# Editing a nanobody against a Synergistales nucleotidyl transferase

The target was a nucleotidyl transferase from Synergistales.

Target sequence: MGDELAVILAGGLGTRLRRVVSDCPKSLAPIDGKPFLHWLFLFLRQKGIGQCVLLLGYKSEQIIEYCQNGEKWGLSIEYSLEPKPLDKGGALRYALPLIQKERFLFLNGDTLLDVNIEQMFYQSRKLDSDVLIALRKWPSIERTDPVEVDKQNRVLRFGNPSIKAGCDGHWLVNGGMYIVKRSILEPLPEGRLSWEKNVLPSLLNDGKDVYAFEAKGYFIDIGVPEDYEKSQMEIPQFINSLSS

Starting nanobody, numbered sequentially along the chain: EVQLQASGGGLVQAGGSLRLSCAASGRTSNILTMAWFRQAPGKEREFVTAIFTIIGRTSYTDSVKGRFTISRDNAKNTVYLEMNSLKPEDTAVYYCATRPHYSSNLEALSSLFDYWGQGTQVTVSS

The two are predicted to dock like this:
């Protein structure tokens, strides 16, 4: 139980959220009196994650002091502290020495997406995918990365605003969770590198195996003030529902 | 860039004690782990102990458990190695090293440490 690895981007700036919650990293923003990471760790543990690597930059000491070694959640937590801002792809590449699994879950530390993580790992292994992207349906492309897939769920285009909605008026958009094959990280250059703008498009251009997996459950991004307000009730209710 | 200055080595009789120190200077804000390694003549460099600097968690190789203690003075950016009940087998050059990562599973891998001190000789006579 709990032998899968999650790599979590936890060093993001809380720029939009600073007007409501000051002086703490976004990942530690209070949700019903507990840091967001508390709820995320409960979710991940329920989904078969036993090991985490946190990618840190901004206010890393507060995150480390709260999360420690992860034992209060039944997790093993390791840390990678970027020496300078490397962006999401660069931070992941920099943490490569800590990633000892052939495949791992990659996600942001400020969102929660109800998706069958066990099935995502299974599908990624079955397809031998280089990246498997969780997608969700959404009625707008504003502030999202729309994604076009074929009938076999292979990703054809990523983040292109010309991608059209389906007949139901919805797009498939990036859900911000990925199963990643470790081997794609080795050839990546060191330094600043965007995951969404550099790595994913490069994989597509090189003909690598990028597939999609649709998430149909709860989603929330606490970096959005309206979502942060809703999260105070919604996140505890969602997490409690997982134990039924 | 981080510079490490190790000191405190010397000659001691078996059963004796020594205290090593490793002072860090430069860009010390990037340090998550400080460690001691040692290298005896004709042998490969081996892990001795490490400290996760922010929360003070420590680890030790089996042969030094109960005899060696690592600690940190955060105000001085310095770690110490208290070595008690010394044995001739502890004779080595002791190196301090730092890395910007923390992993309880990978602490012993010298290739993962970015910065190294020059080392200090410890000699334990029988």
């Amino acid at each position: 139980m709990g032998d899968e690895l999650a790599v979590i981007l936890a060093g993001g700036l809380g720029t939009r959220l600073r007007r409501v919650v000051s002086d703490c990293p976004k990942s530690l923003a209070p949700i019903d009196g507990k840091p967001f990471l508390h709820w995320l760790f409960l979710f991940l543990r329920q989904k078969g994650i036993g090991q985490c690597v946190l990618l840190l930059g901004y206010k890393s000491e507060q995150i480390i002091e709260y999360c420690q070694n992860g034992e209060k959640w039944g997790l093993s937590i390791e840390y990678s502290l970027e020496p300078k801002p490397l962006d999401k792809g660069g931070a992941l590449r920099y943490a490569l020495p800590l990633i000892q699994k052939e495949r791992f879950l990659f996600l942001n530390g400020d969102t929660l997406l109800d998706v069958n993580i066990e099935q995502m790992f299974y599908q990624s292994r079955k397809l031998d995918s280089d990246v498997l992207i969780a997608l969700r349906k959404w009625p707008s492309i504003e502030r999202t990365d729309p994604v076009e897939v074929d009938k076999q769920n292979r990703v054809l285009r990523f983040g292109n605003p010309s991608i059209k909605a389906g007949c139901d008026g919805h797009w498939l958009v990036n859900g911000g969770m990925y199963i990643v094959k470790r081997s794609i990280l080795e050839p990546l250059p060191e330094g600043r590198l965007s995951w969404e703008k550099n790595v994913l498009p490069s994989l597509l251009n090189d003909g690598k195996d990028v597939y999609a997996f649709e998430a149909k459950g709860y989603f929330i991004d606490i970096g959005v003030p309206e979502d942060y307000e809703k999260s105070q009730m919604e996140i505890p209710q969602f997490i409690n529902s997982l134990s039924s | 860039e981080v510079q490490l200055q190790a000191s405190g080595g010397g000659l001691v009789q078996a059963g004796g004690s020594l205290r090593l120190s490793c002072a860090a200077s430069g860009r010390t804000s990037n340090i998550l782990t400080m460690a001691w390694f040692r290298q005896a003549p004709g042998k490969e460099r081996e892990f001795v102990t490490a400290i996760f600097t922010i929360i003070g968690r420590t680890s030790y190789t089996d042969s030094v458990k109960g005899r060696f203690t690592i600690s940190r003075d955060n105000a001085k950016n310095t770690v110490y190695l208290e070595m008690n009940s010394l044995k001739p087998e502890d004779t080595a050059v002791y190196y301090c090293a730092t890395r910007p990562h923390y992993s309880s599973n990978l602490e012993a891998l010298s290739s993962l440490f970015d910065y190294w001190g020059q080392g200090t000789q410890v000699t334990v006579s029988s």

All structures and binding effects described here were computed, and none was measured.

## 1. Asparagine 30 to serine

Taken on its own, editing the binder's asparagine 30 to serine appeared neutral for predicted binding. This CDR1 residue rested against Pro83, in a target loop, both before and after the edit, which suggested that the contact did not need the longer amide side chain. The starting design remained the incumbent, the best design so far.

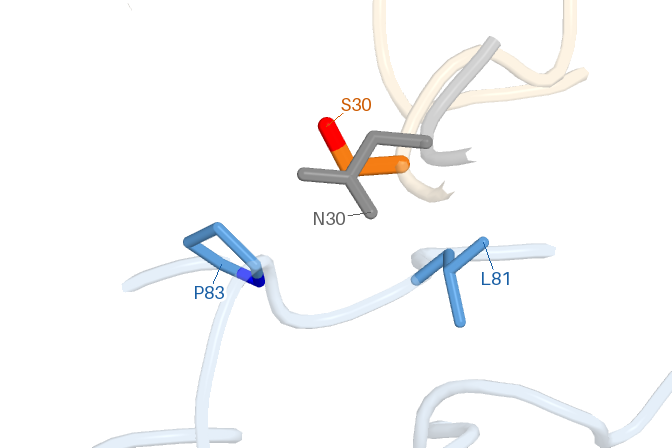
Binder asparagine 30 (gray) to serine (orange), with target Leu81 and Pro83 in blue. The close-ups each come from a single predicted structure, whose polar contacts are dashed; the discussion ignores those that don't recur across predictions.

## 2. Serine 103 to aspartate

Judged against the incumbent, the serine 103 to aspartate candidate had a far looser predicted hold on the target. In the binder's CDR3, Ser103 had lain against the target's strand residue Glu78 and hydrogen-bonded to it. The candidate could not be placed reliably, so its contacts were unknown, but repulsion between neighboring carboxylates was a plausible cause. Serine was retained.

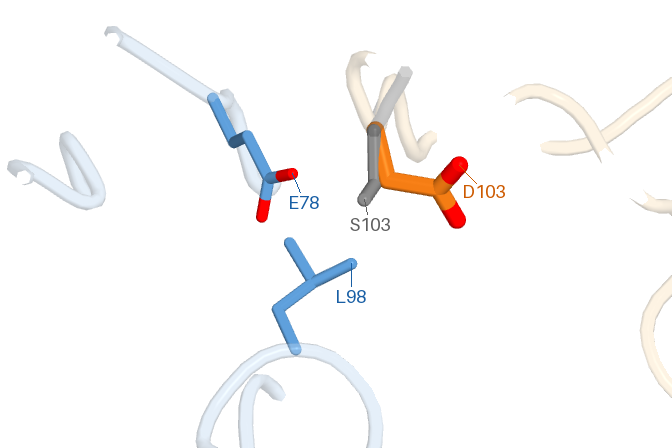
Binder serine 103 to aspartate, with target Glu78 and Leu98.

## 3. Histidine 101 to phenylalanine

Against the incumbent, the histidine 101 to phenylalanine candidate won on predicted affinity by a wide margin. The CDR3 histidine had touched target Ser80, Tyr94 and Leu98, with a hydrogen bond to Ser80. Phenylalanine gave up that bond, kept those neighbors and also reached target Pro97. The largely nonpolar helical patch of Tyr94, Pro97 and Leu98 seemed to reward a hydrophobic ring more than a polar one. This candidate became the incumbent.

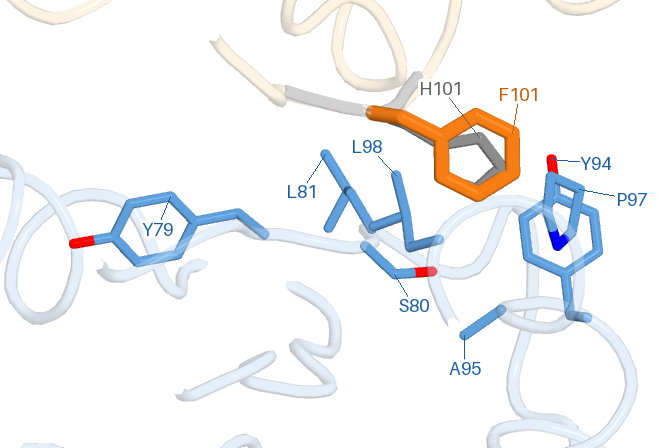
Binder histidine 101 to phenylalanine, with target Ser80, Tyr94, Pro97 and Leu98.

## 4. Serine 29 to aspartate

Editing serine 29 to aspartate on the binder left computed binding about level with the incumbent's. The CDR1 serine only grazed target Leu81, and aspartate brushed target Tyr58 as well. A position so peripheral probably left the new charge in water, where it mattered little. The edit was not kept.

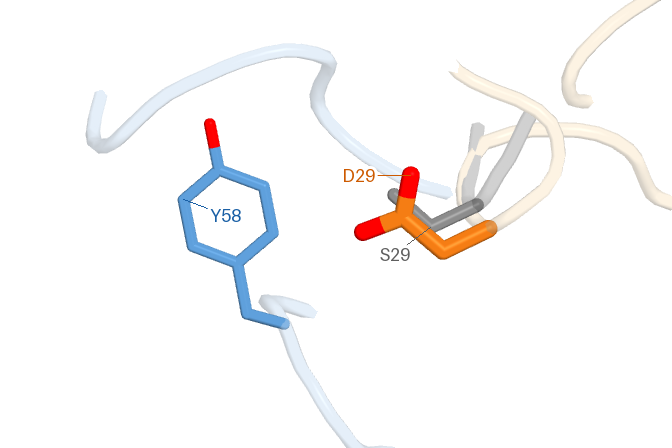
Binder serine 29 to aspartate, with target Tyr58.

## 5. Proline 100 to asparagine and aspartate 114 to phenylalanine

Taken together, proline 100 to asparagine and aspartate 114 to phenylalanine, both in CDR3, appeared to favor predicted binding. The binder's Pro100 had formed a backbone-to-backbone hydrogen bond with target Leu81 and leaned on target Tyr94. Asparagine preserved these interactions, packed against Leu81, and added hydrogen bonds to the Leu81 backbone and to Tyr94. Binder residue 114 only skimmed Tyr94 in either form.

The contacts pointed toward the asparagine, whose amide can both donate and accept hydrogen bonds, but the paired edits could not be credited separately. Both passed into the new incumbent.

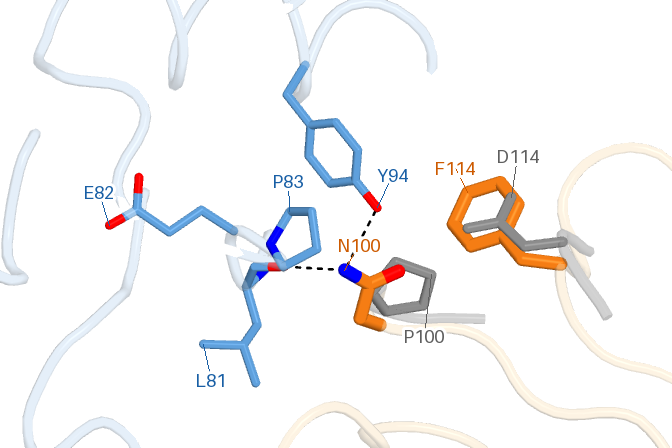
Binder proline 100 to asparagine and aspartate 114 to phenylalanine, with target Leu81, Glu82, Pro83 and Tyr94.

## 6. Serine 29 to aspartate and leucine 32 to serine

With serine 29 to aspartate and leucine 32 to serine, the candidate's modelled grip was far looser than the incumbent's. Leu32, in CDR1, had nestled against a hydrophobic surface formed by target Ile64, Tyr79 and Leu81, and no dependable arrangement of the edited complex emerged. Because the aspartate had been about neutral in candidate 4, the likelier cause was the small, polar serine, poorly suited to covering that surface. Neither edit was kept.

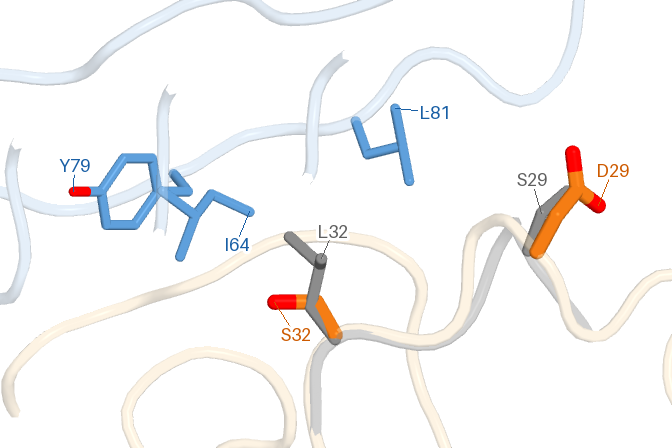
Binder leucine 32 to serine and serine 29 to aspartate, overlaid on the earlier design's pose, with target Ile64, Tyr79 and Leu81.

## 7. Phenylalanine 101 to lysine and phenylalanine 114 to tyrosine

The candidate combining phenylalanine 101 to lysine with phenylalanine 114 to tyrosine lost to the incumbent on predicted affinity. Lysine still lay along target Ser80, Tyr94 and Leu98 and gained a hydrogen bond to the Tyr94 backbone, but it no longer reached Pro97. The binder's Leu32 also parted from target Tyr79, while its residue 114 stayed marginal. The result fitted a preference for a nonpolar ring at position 101, although the tyrosine's share was not isolated. The incumbent stood.

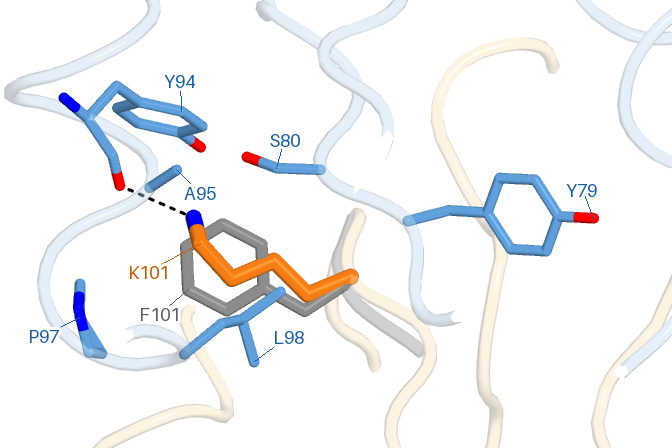
Binder phenylalanine 101 to lysine, with target Ser80, Tyr94, Pro97 and Leu98.

## 8. Leucine 106 to threonine

Editing leucine 106 to threonine on the binder raised computed binding above the incumbent's. The CDR3 leucine had pressed on target Leu98, whereas threonine made only glancing contact with Pro97 and Leu98. Meanwhile the adjacent binder residue, Asn105, gained a hydrogen bond to target Glu78. The benefit may therefore have been indirect, with a smaller side chain letting the loop settle toward the glutamate. The edit was carried forward.

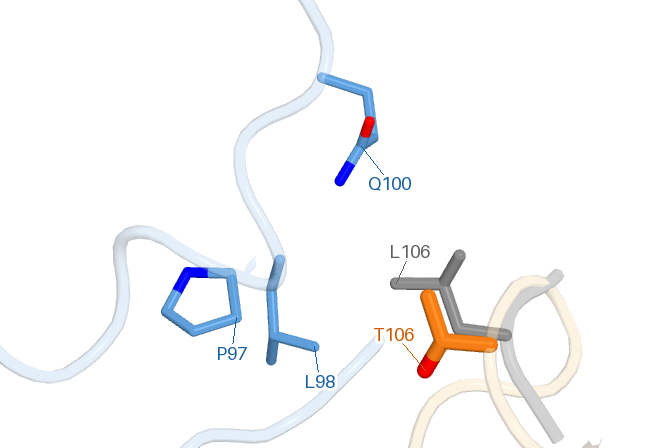
Binder leucine 106 to threonine, with target Pro97, Leu98 and Gln100.

## 9. Tyrosine 102 to valine

On its own, tyrosine 102 to valine appeared to favor binding in the predictions. Either residue at this CDR3 position lay against target Tyr79 and shared a main-chain hydrogen bond with it. Elsewhere, binder Ile55 gained contact with target Ile64, and binder Leu32 lost contact with Tyr79. Valine's preference for an extended backbone may have suited pairing with the target strand, but the contacts offered no clear explanation. This candidate became the incumbent.

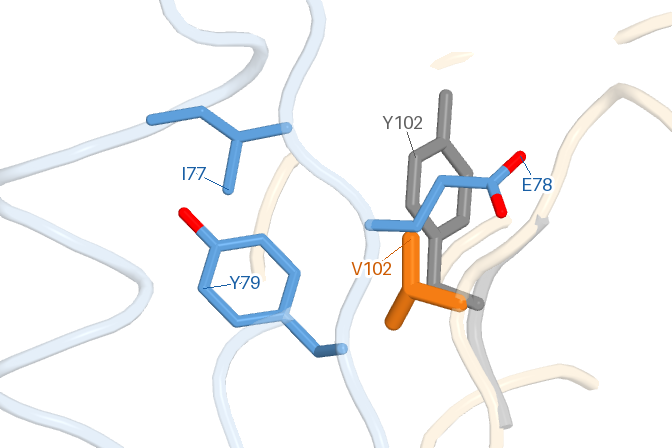
Binder tyrosine 102 to valine, with target Ile77, Glu78 and Tyr79.

## 10. Isoleucine 55 to alanine

Judged against the incumbent, the isoleucine 55 to alanine candidate was predicted to hold the target much more loosely. In CDR2, Ile55 had covered the target's helical Ile64 and nearby Gln68. Alanine lost the former and scarcely reached the latter, suggesting that a methyl group was too short to bury this surface. Isoleucine stayed.

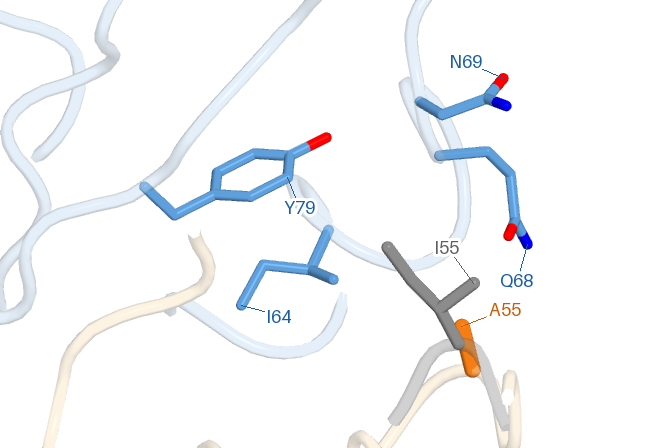
Binder isoleucine 55 to alanine, with target Ile64, Gln68, Asn69 and Tyr79.

## 11. Serine 103 to threonine

Against the incumbent, the serine 103 to threonine candidate lost heavily on predicted affinity. Threonine kept the hydrogen bond and packing with target Glu78 and added contact with Leu98. However, binder Asn105 lost its bond to Glu78, and binder Ile55 came away from target Ile64. The extra methyl group may have shifted the loop enough to disturb contacts some distance away. The edit was discarded.

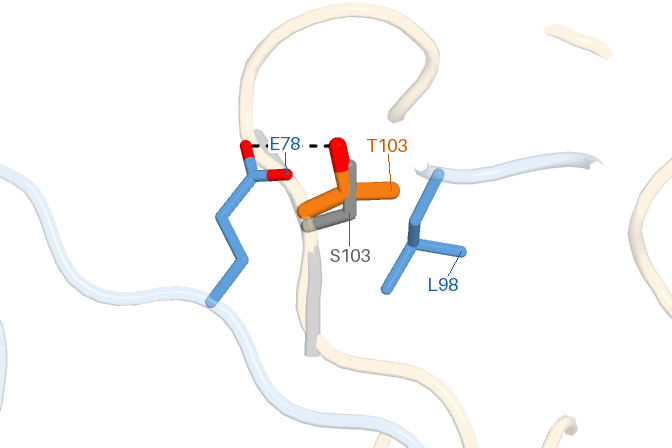
Binder serine 103 to threonine, with target Glu78 and Leu98.

## 12. Leucine 32 to isoleucine and valine 102 to tyrosine

Editing leucine 32 to isoleucine and valine 102 to tyrosine on the binder lowered computed binding relative to the incumbent. Isoleucine touched target Leu81 but not Ile64, while tyrosine kept the backbone pairing with target Tyr79. Binder Phe52 gained contact with Ile64 and Tyr79, but binder Ile55 left Ile64 and binder Asn105 lost its bond to target Glu78. Undoing the edit from candidate 9 could have explained the decline, so the effect of isoleucine remained uncertain. Neither edit was retained.

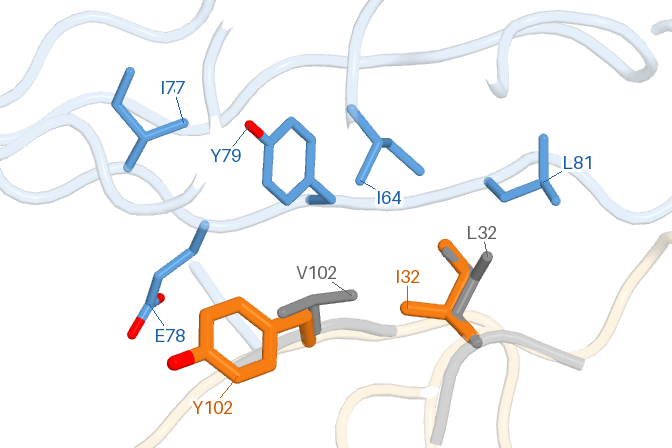
Binder valine 102 to tyrosine and leucine 32 to isoleucine, with target Ile64, Glu78, Tyr79 and Leu81.

## 13. Asparagine 100 to valine

Taken alone, asparagine 100 to valine appeared strongly to disfavor predicted binding. No trustworthy placement of this candidate was found. Valine lacks an amide with which to reproduce asparagine's added hydrogen bonds to target Leu81 and Tyr94, and its branched shape may also have fitted poorly, since proline had given a defined complex without those bonds. Asparagine was kept.

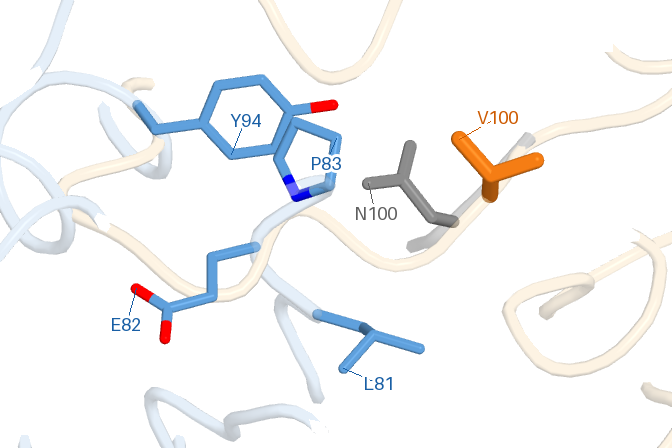
Binder asparagine 100 to valine, overlaid on the earlier design's pose, with target Leu81, Glu82, Pro83 and Tyr94.

## 14. Serine 103 to phenylalanine

Compared with the incumbent, the serine 103 to phenylalanine candidate had a far looser modelled hold. The ring spread across target Glu78, Pro97, Leu98 and Gln100 but could not supply serine's hydrogen bond to Glu78. Binder Ser104 gained a bond to that glutamate as Asn105 lost its own. Together with the aspartate and threonine results, this suggested that the position needed a very small, uncharged hydrogen-bond donor. The incumbent was unchanged.

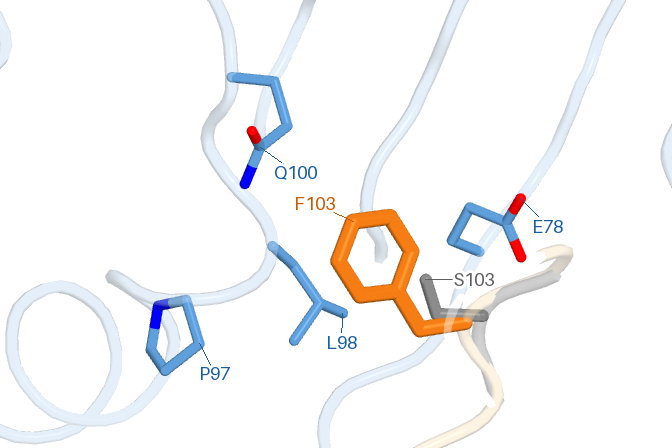
Binder serine 103 to phenylalanine, with target Glu78, Pro97, Leu98 and Gln100.

## The final design and the target's preferences

Candidate 9 was the best overall, with a confidently modelled interface and far better predicted binding than the start. It carried proline 100 to asparagine, histidine 101 to phenylalanine, tyrosine 102 to valine, leucine 106 to threonine and aspartate 114 to phenylalanine.

Final sequence: EVQLQASGGGLVQAGGSLRLSCAASGRTSNILTMAWFRQAPGKEREFVTAIFTIIGRTSYTDSVKGRFTISRDNAKNTVYLEMNSLKPEDTAVYYCATRNFVSSNTEALSSLFFYWGQGTQVTVSS

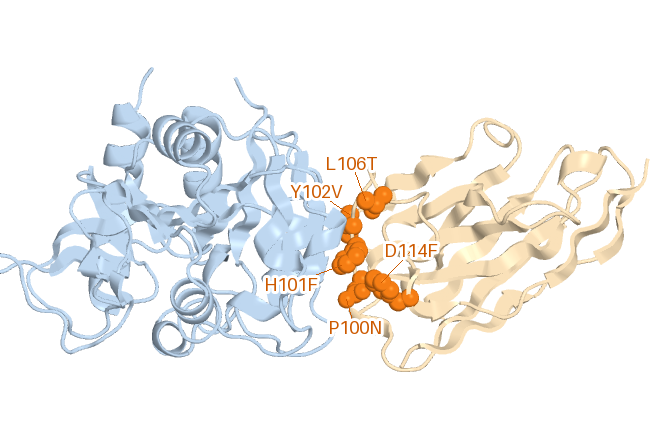
The final complex, with the target pale blue, the binder pale orange and the side chains that differ from the start as orange spheres.

The predictions favored a CDR3 that paired its backbone with the target strand at Tyr79 and Leu81. Along that loop they preferred an amide at 100 to bond with target Leu81 and Tyr94, a nonpolar ring at 101 against the helical patch, and valine over tyrosine at 102. Serine at 103 engaged target Glu78, joined by binder Asn105 once threonine replaced leucine at 106. Outside CDR3, they favored substantial aliphatic side chains at binder positions 32 and 55 over the surface around target Ile64.

The edits tried at binder positions 29 and 30 mattered little, and the contribution of 114 was unresolved. The predictions argued against negative charge or added bulk at 103, valine at 100 and truncation at 55 and, less directly, against lysine at 101 and a small polar residue at 32.